Fitting a nanobody to a DUF4168 domain-containing protein

How does a binder cover a greasy surface that is bordered by positive charge? That is the problem posed by our target, a DUF4168 domain-containing protein from an unclassified Sphingomonas. The site mixes hydrophobic side chains with arginines along two helical stretches, then runs into a short tail ending in phenylalanine.

Here is the target: MAMTKCLIGPAAAFSAVVWPAAIPAQDAPLNPSYSQRDIHQYASALFEILAVRRVADGRLKAAPAAERPLIQRQAQTAMTTILAKHGLDEASFNRITAEVQRRPALRRDVRQQVMREGVGF

And here is the starting nanobody: QVQLVESGGGLVQAGGSLRLSCAASGRTSDIFFNGWFRQAPGKEREFVAAINPDGGWTYYADSVKGRFTISRDNAKNTVYLQMNSLKPEDTAVYYCAAVVVTSRGGTIMYKDYWGQGTQVTVSS

Residues are numbered sequentially along each chain, not by an antibody scheme. Every structure and outcome we discuss is a computed prediction, untested by experiment.

At the start, the binder's CDR1 and part of CDR3 lie against the target helix carrying Phe47 to Val55. CDR2 reaches the second stretch, around target Met115, while the framework and the base of CDR3 surround the target's terminal Phe121. Each trial makes one mutation in the best design so far, which we call the template.

1. We check F32R in silico, and it looks like a large downgrade. Binder Phe32, in CDR1, rests against target Phe47, Leu50, Ala51 and Arg54. With arginine there, no reliable binding pose emerges. A likely reason is that we have put a positive charge on a mostly nonpolar patch, right beside a target arginine.

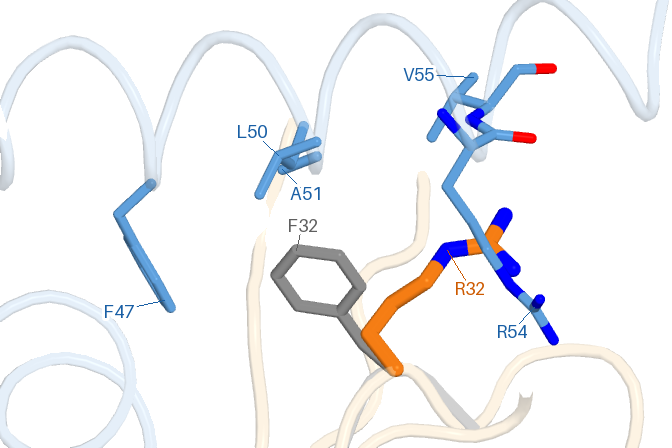
F32R laid onto the earlier pose, with the old side chain gray, the new one orange, and target Phe47, Leu50, Ala51 and Arg54 blue. Dashes in these pictures mark polar contacts in a single prediction; the text goes by what most predictions agree on, which may be fewer bonds.

2. Here F33P sharply lowers predicted binding. Binder Phe33, also in CDR1, spans both helical stretches, touching target Phe47, Met115 and Gly118. The proline variant cannot be placed with confidence. Proline removes the ring, restricts the backbone and lacks an amide hydrogen, so it may cost both packing and loop shape.

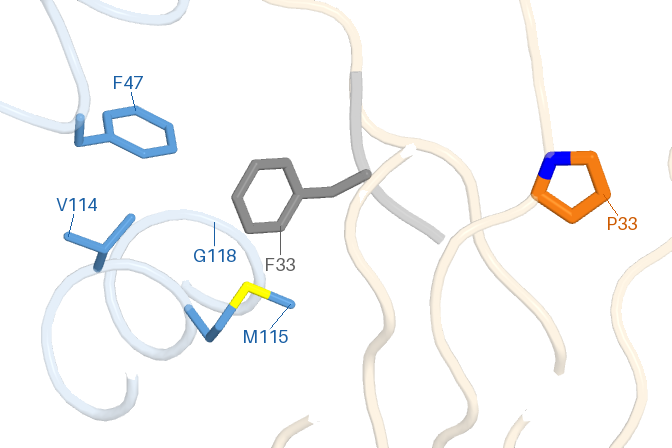
F33P laid onto the earlier pose, beside target Phe47, Met115 and Gly118.

3. If we make V101W, binding to the target is likely to be far poorer. Binder Val101, in CDR3, fits against target Ala51, Arg54 and Val55. Tryptophan leaves us without a trustworthy pose. It is hydrophobic too, but its double ring is probably too large for a space that suits valine.

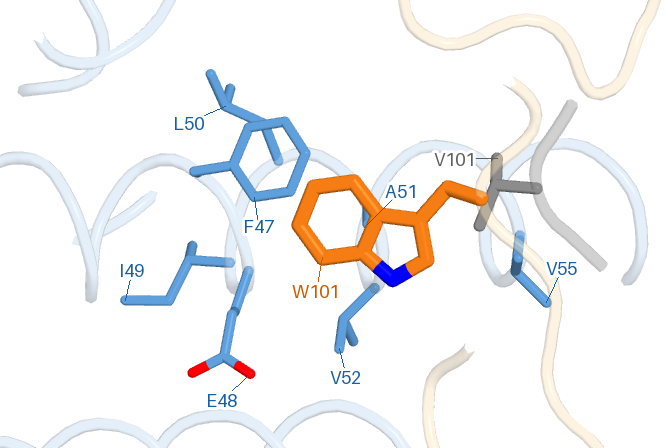
V101W laid onto the earlier pose, with target residues including Ala51, Val52 and Val55.

4. Here's what A98D does to this binder: it greatly lowers predicted affinity. Binder Ala98, at the base of CDR3, has no lasting contact with the target, and the aspartate variant has no dependable pose, so contacts do not explain the result. Perhaps a charge here disturbs the footing of the loop.

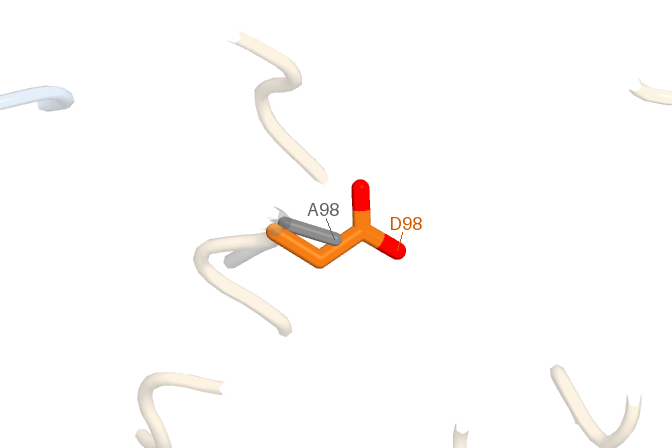
A98D laid onto the earlier pose, with no target residue close enough to be drawn.

5. Modelling F33M against the target places it above the template. Binder Met33 keeps the contacts that phenylalanine makes with target Met115 and Gly118, but gives up target Phe47. So the ring is dispensable. Taken with the proline result, this suggests that the position suits a flexible hydrophobic side chain on an ordinary backbone. We carry F33M forward.

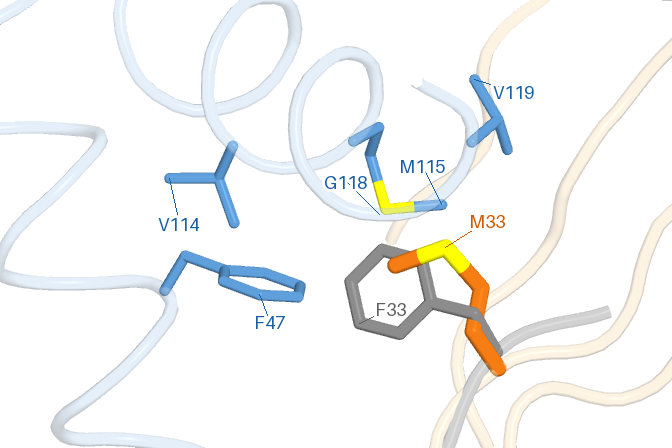
F33M with target Phe47, Val114, Met115, Gly118 and Val119.

6. We assess S103L, and the binder is predicted to underperform the template. Binder Ser103, in CDR3, only grazes target Val55. Leucine lies against target Phe47 and Leu50, but with the binder in a different pose. Those residues are partners of binder Phe32 in the template, so the leucine may favor a competing, poorer arrangement. We keep serine.

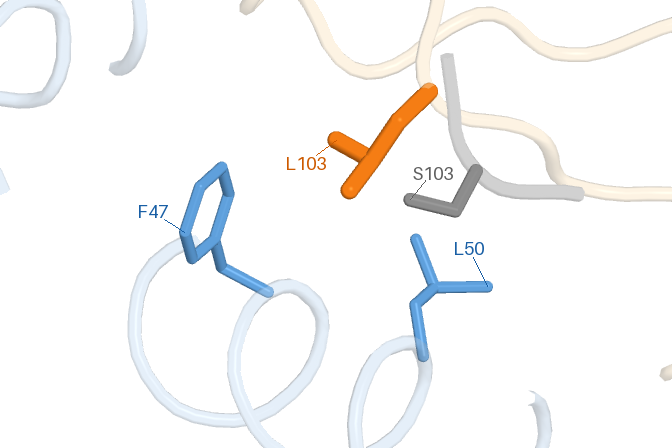
S103L near target Phe47 and Leu50, with the old binder laid onto the new pose.

7. Checked in silico, G55E looks like a large upgrade. Binder Gly55, in CDR2, makes no consistent contact, and glutamate just brushes target Leu50. Elsewhere, binder Asn52 gains packing against target Met115, while binder Ile31 loses its backbone hydrogen bond to target Arg54. These changes hardly explain so large a gain, though a negative charge plausibly suits this arginine-rich site. G55E joins F33M in the template.

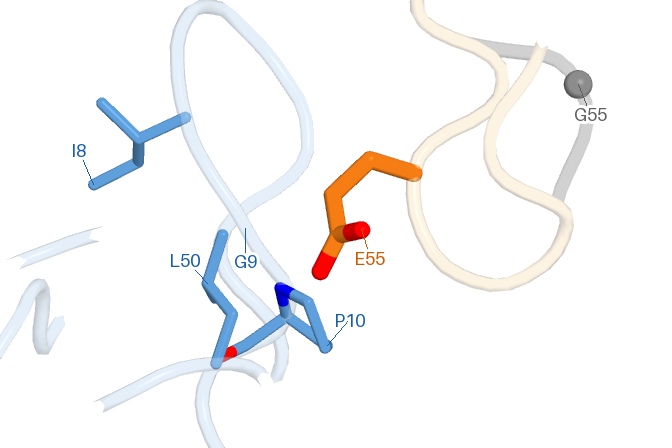
G55E near target Ile8, Gly9, Pro10 and Leu50, with the old binder laid onto the new pose.

8. Here D112Y keeps predicted binding about steady. In the current template, binder Asp112, late in CDR3, makes only glancing contact with target Phe121. Tyrosine packs against that ring, as we might expect of an aromatic neighbor. Yet the added contact brings no clear benefit, and the template keeps aspartate.

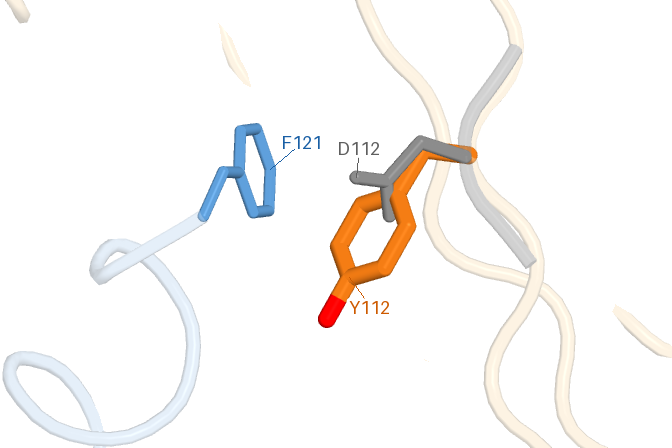
D112Y beside target Phe121.

9. If V101F is made, binding is expected to be much poorer. Binder Val101 now sits against target Arg54 and Val55, and replacing it with phenylalanine yields no convincing pose. This echoes tryptophan at the same position. The simplest reading is that CDR3 runs too close to the helix here to admit an aromatic ring.

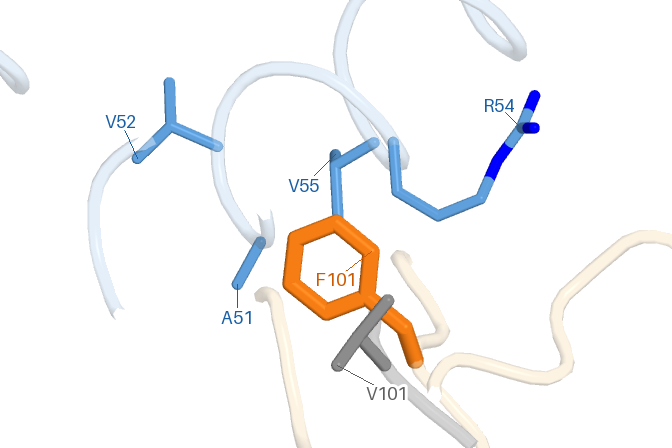
V101F laid onto the earlier pose, beside target Ala51, Val52, Arg54 and Val55.

10. Here's what F32H does: it lowers modelled affinity by a wide margin. Binder His32 still reaches target Phe47, Leu50 and Ala51, but loses Arg54. Binder Val101 also shifts from target Arg54 to Ala51. Binder Ile31 regains its backbone hydrogen bond to target Arg54, and binder Phe37 picks up target Val119, but these do not compensate. The smaller, more polar ring probably covers the hydrophobic patch less well.

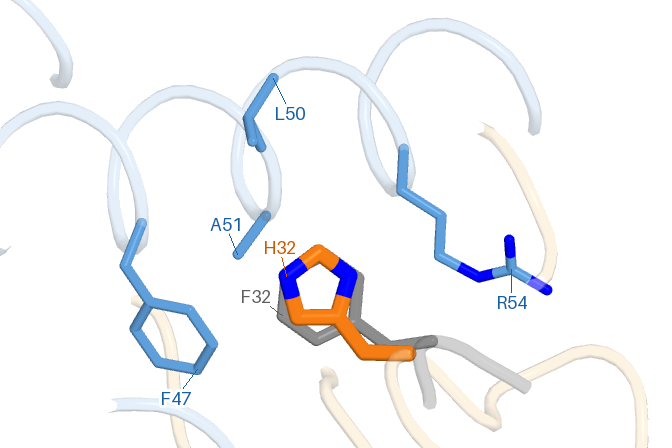
F32H with target Phe47, Leu50, Ala51 and Arg54.

11. Modelling V99K against the target puts it above the template. Binder Val99, in CDR3, packs against target Phe121. Lysine preserves that contact and adds a hydrogen bond to the backbone of target Gly120. Binder Phe37, Ala97 and Trp114 also recover the packing on Phe121 that they have in the starting design. Lysine seems to do two jobs, offering its carbon chain to the ring and its amine to the backbone, which may steady the tail. We carry V99K forward.

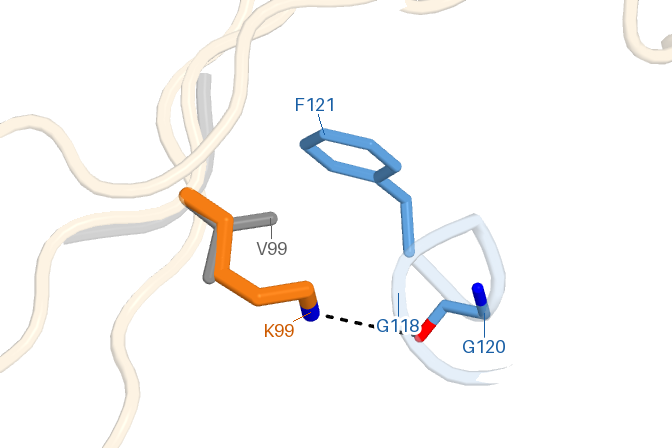
V99K with target Gly118, Gly120 and Phe121.

12. We assess F32D, and the modelled binder underperforms the template. Where binder Phe32 packs against target Phe47, Leu50, Ala51 and Arg54, aspartate loses Leu50 and only skims the others. Binder Ile31 gains its backbone hydrogen bond to target Arg54, and binder Met33 reaches target Phe121. Even beside an arginine, a negative charge apparently cannot replace the lost nonpolar surface.

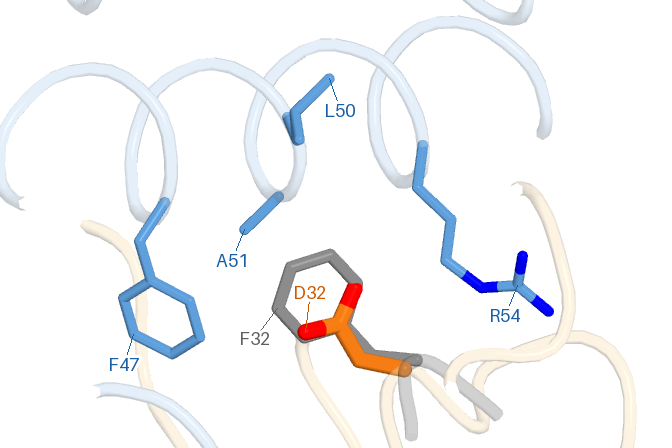
F32D with target Phe47, Leu50, Ala51 and Arg54.

13. We check T102Y in silico, and it looks like a wash. Binder Thr102, in CDR3, lightly touches target Val55, and tyrosine does no more. Unlike its neighbor Val101, this position accepts a ring, presumably because the side chain lies mostly outside the interface. Threonine stays.

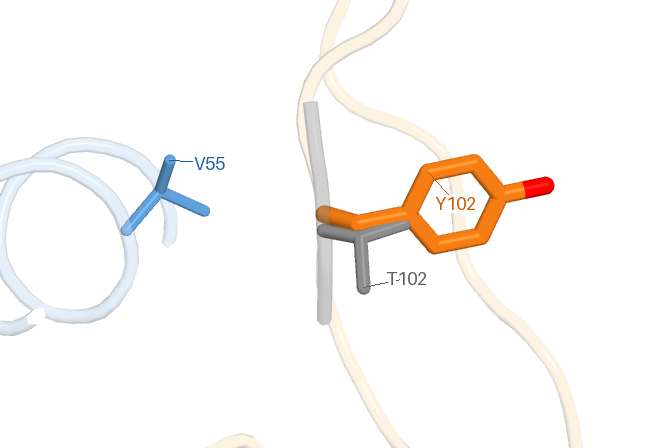
T102Y beside target Val55.

14. Here F32H, now tried on the template carrying Lys99, lowers predicted binding. Histidine again keeps target Phe47, Leu50 and Ala51 while losing Arg54. Binder Ile31 gains the backbone hydrogen bond to target Arg54, and binder Met33 gains target Phe121. The penalty is smaller than on the earlier template, but both comparisons favor phenylalanine.

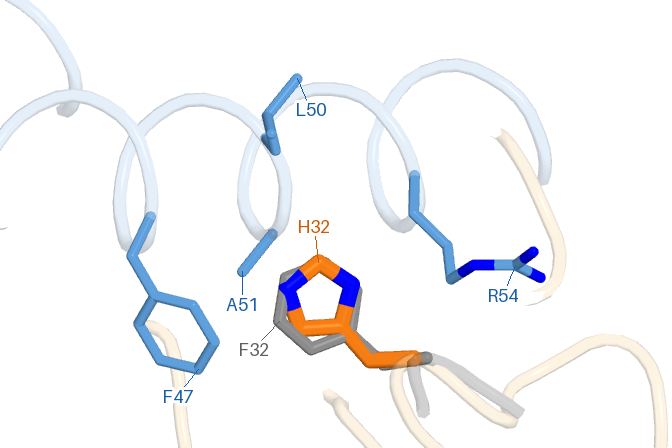
F32H beside target Phe47, Leu50, Ala51 and Arg54.

15. If we make P53W, predicted binding is comparable. Binder Pro53, in CDR2, has no regular partner on the target, whereas tryptophan lies against target Arg54. Binder Ile31 also gains its backbone hydrogen bond to that arginine, and binder Glu55 settles against target Leu50. The contacts do not tell us why this yields no net gain. We keep proline.

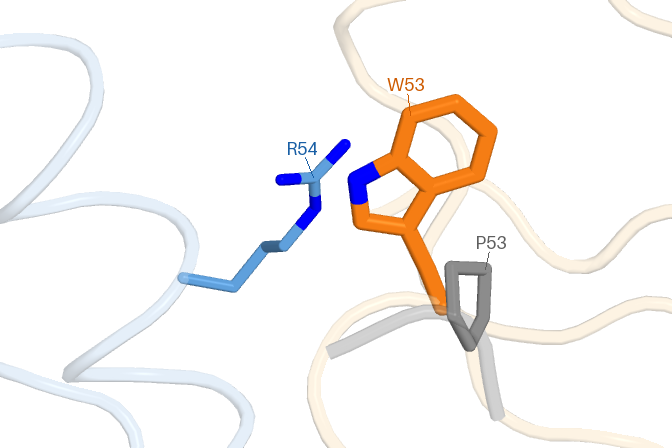
P53W beside target Arg54.

16. Here's what S29D does to this binder: it leaves computed affinity essentially unchanged. Binder Ser29, in CDR1, scarcely meets target Arg54. Aspartate makes a backbone hydrogen bond to it and a salt bridge with target Lys61. At the rim of an interface, such bonds may do little more than replace interactions with water. The template keeps serine.

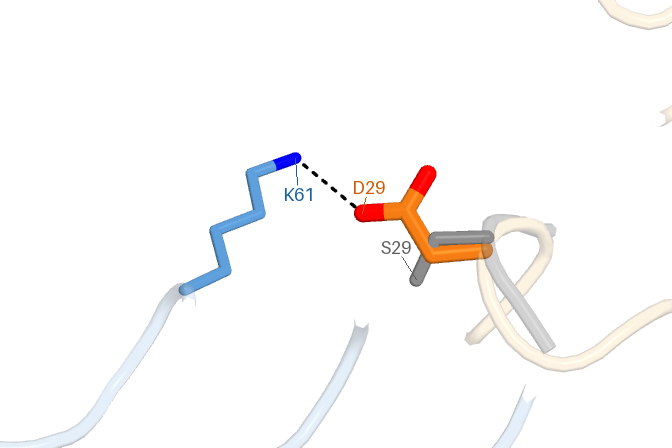
S29D beside target Lys61.

The best design overall is F33M+G55E+V99K, which is predicted to bind far better than the starting nanobody and has a confidently modelled interface.

Here is its sequence: QVQLVESGGGLVQAGGSLRLSCAASGRTSDIFMNGWFRQAPGKEREFVAAINPDEGWTYYADSVKGRFTISRDNAKNTVYLQMNSLKPEDTAVYYCAAKVVTSRGGTIMYKDYWGQGTQVTVSS

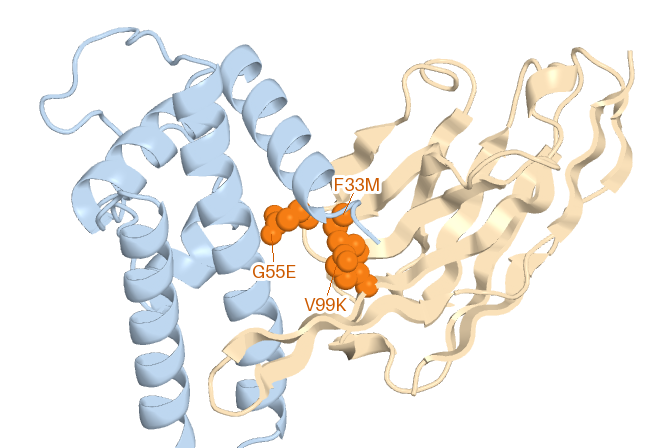
The whole final complex, with the target pale blue, the binder pale orange and the side chains changed by F33M+G55E+V99K as orange spheres.

So what does this target want from a binder? The predictions favor a closely fitted hydrophobic center. Binder position 32 does best with phenylalanine, covering target Phe47, Leu50, Ala51 and Arg54. Position 33 favors a flexible methionine against target Met115 and Gly118, and position 101 a compact valine against target Arg54 and Val55. Binder Trp57, Tyr59, Ile108 and Tyr110 extend the packing across the helices, although no trial tests them.

Around that center, the predictions favor well-placed charges. In the final model, binder Glu55 forms a salt bridge with target Arg53, and binder Asp54 forms one with target Arg54, which may help explain the gain from G55E. At the tail, binder position 99 favors lysine, which bonds to the backbone of target Gly120 and joins binder Phe37, Ala97, Asp112 and Trp114 around target Phe121.

On the binder, the predictions argue against polar or charged residues at 32, proline at 33, aspartate at 98, aromatic rings at 101 and leucine at 103. Extra contacts at 29, 53 and 112 are tolerated but bring no clear gain, so a new contact alone is no reason to keep a mutation.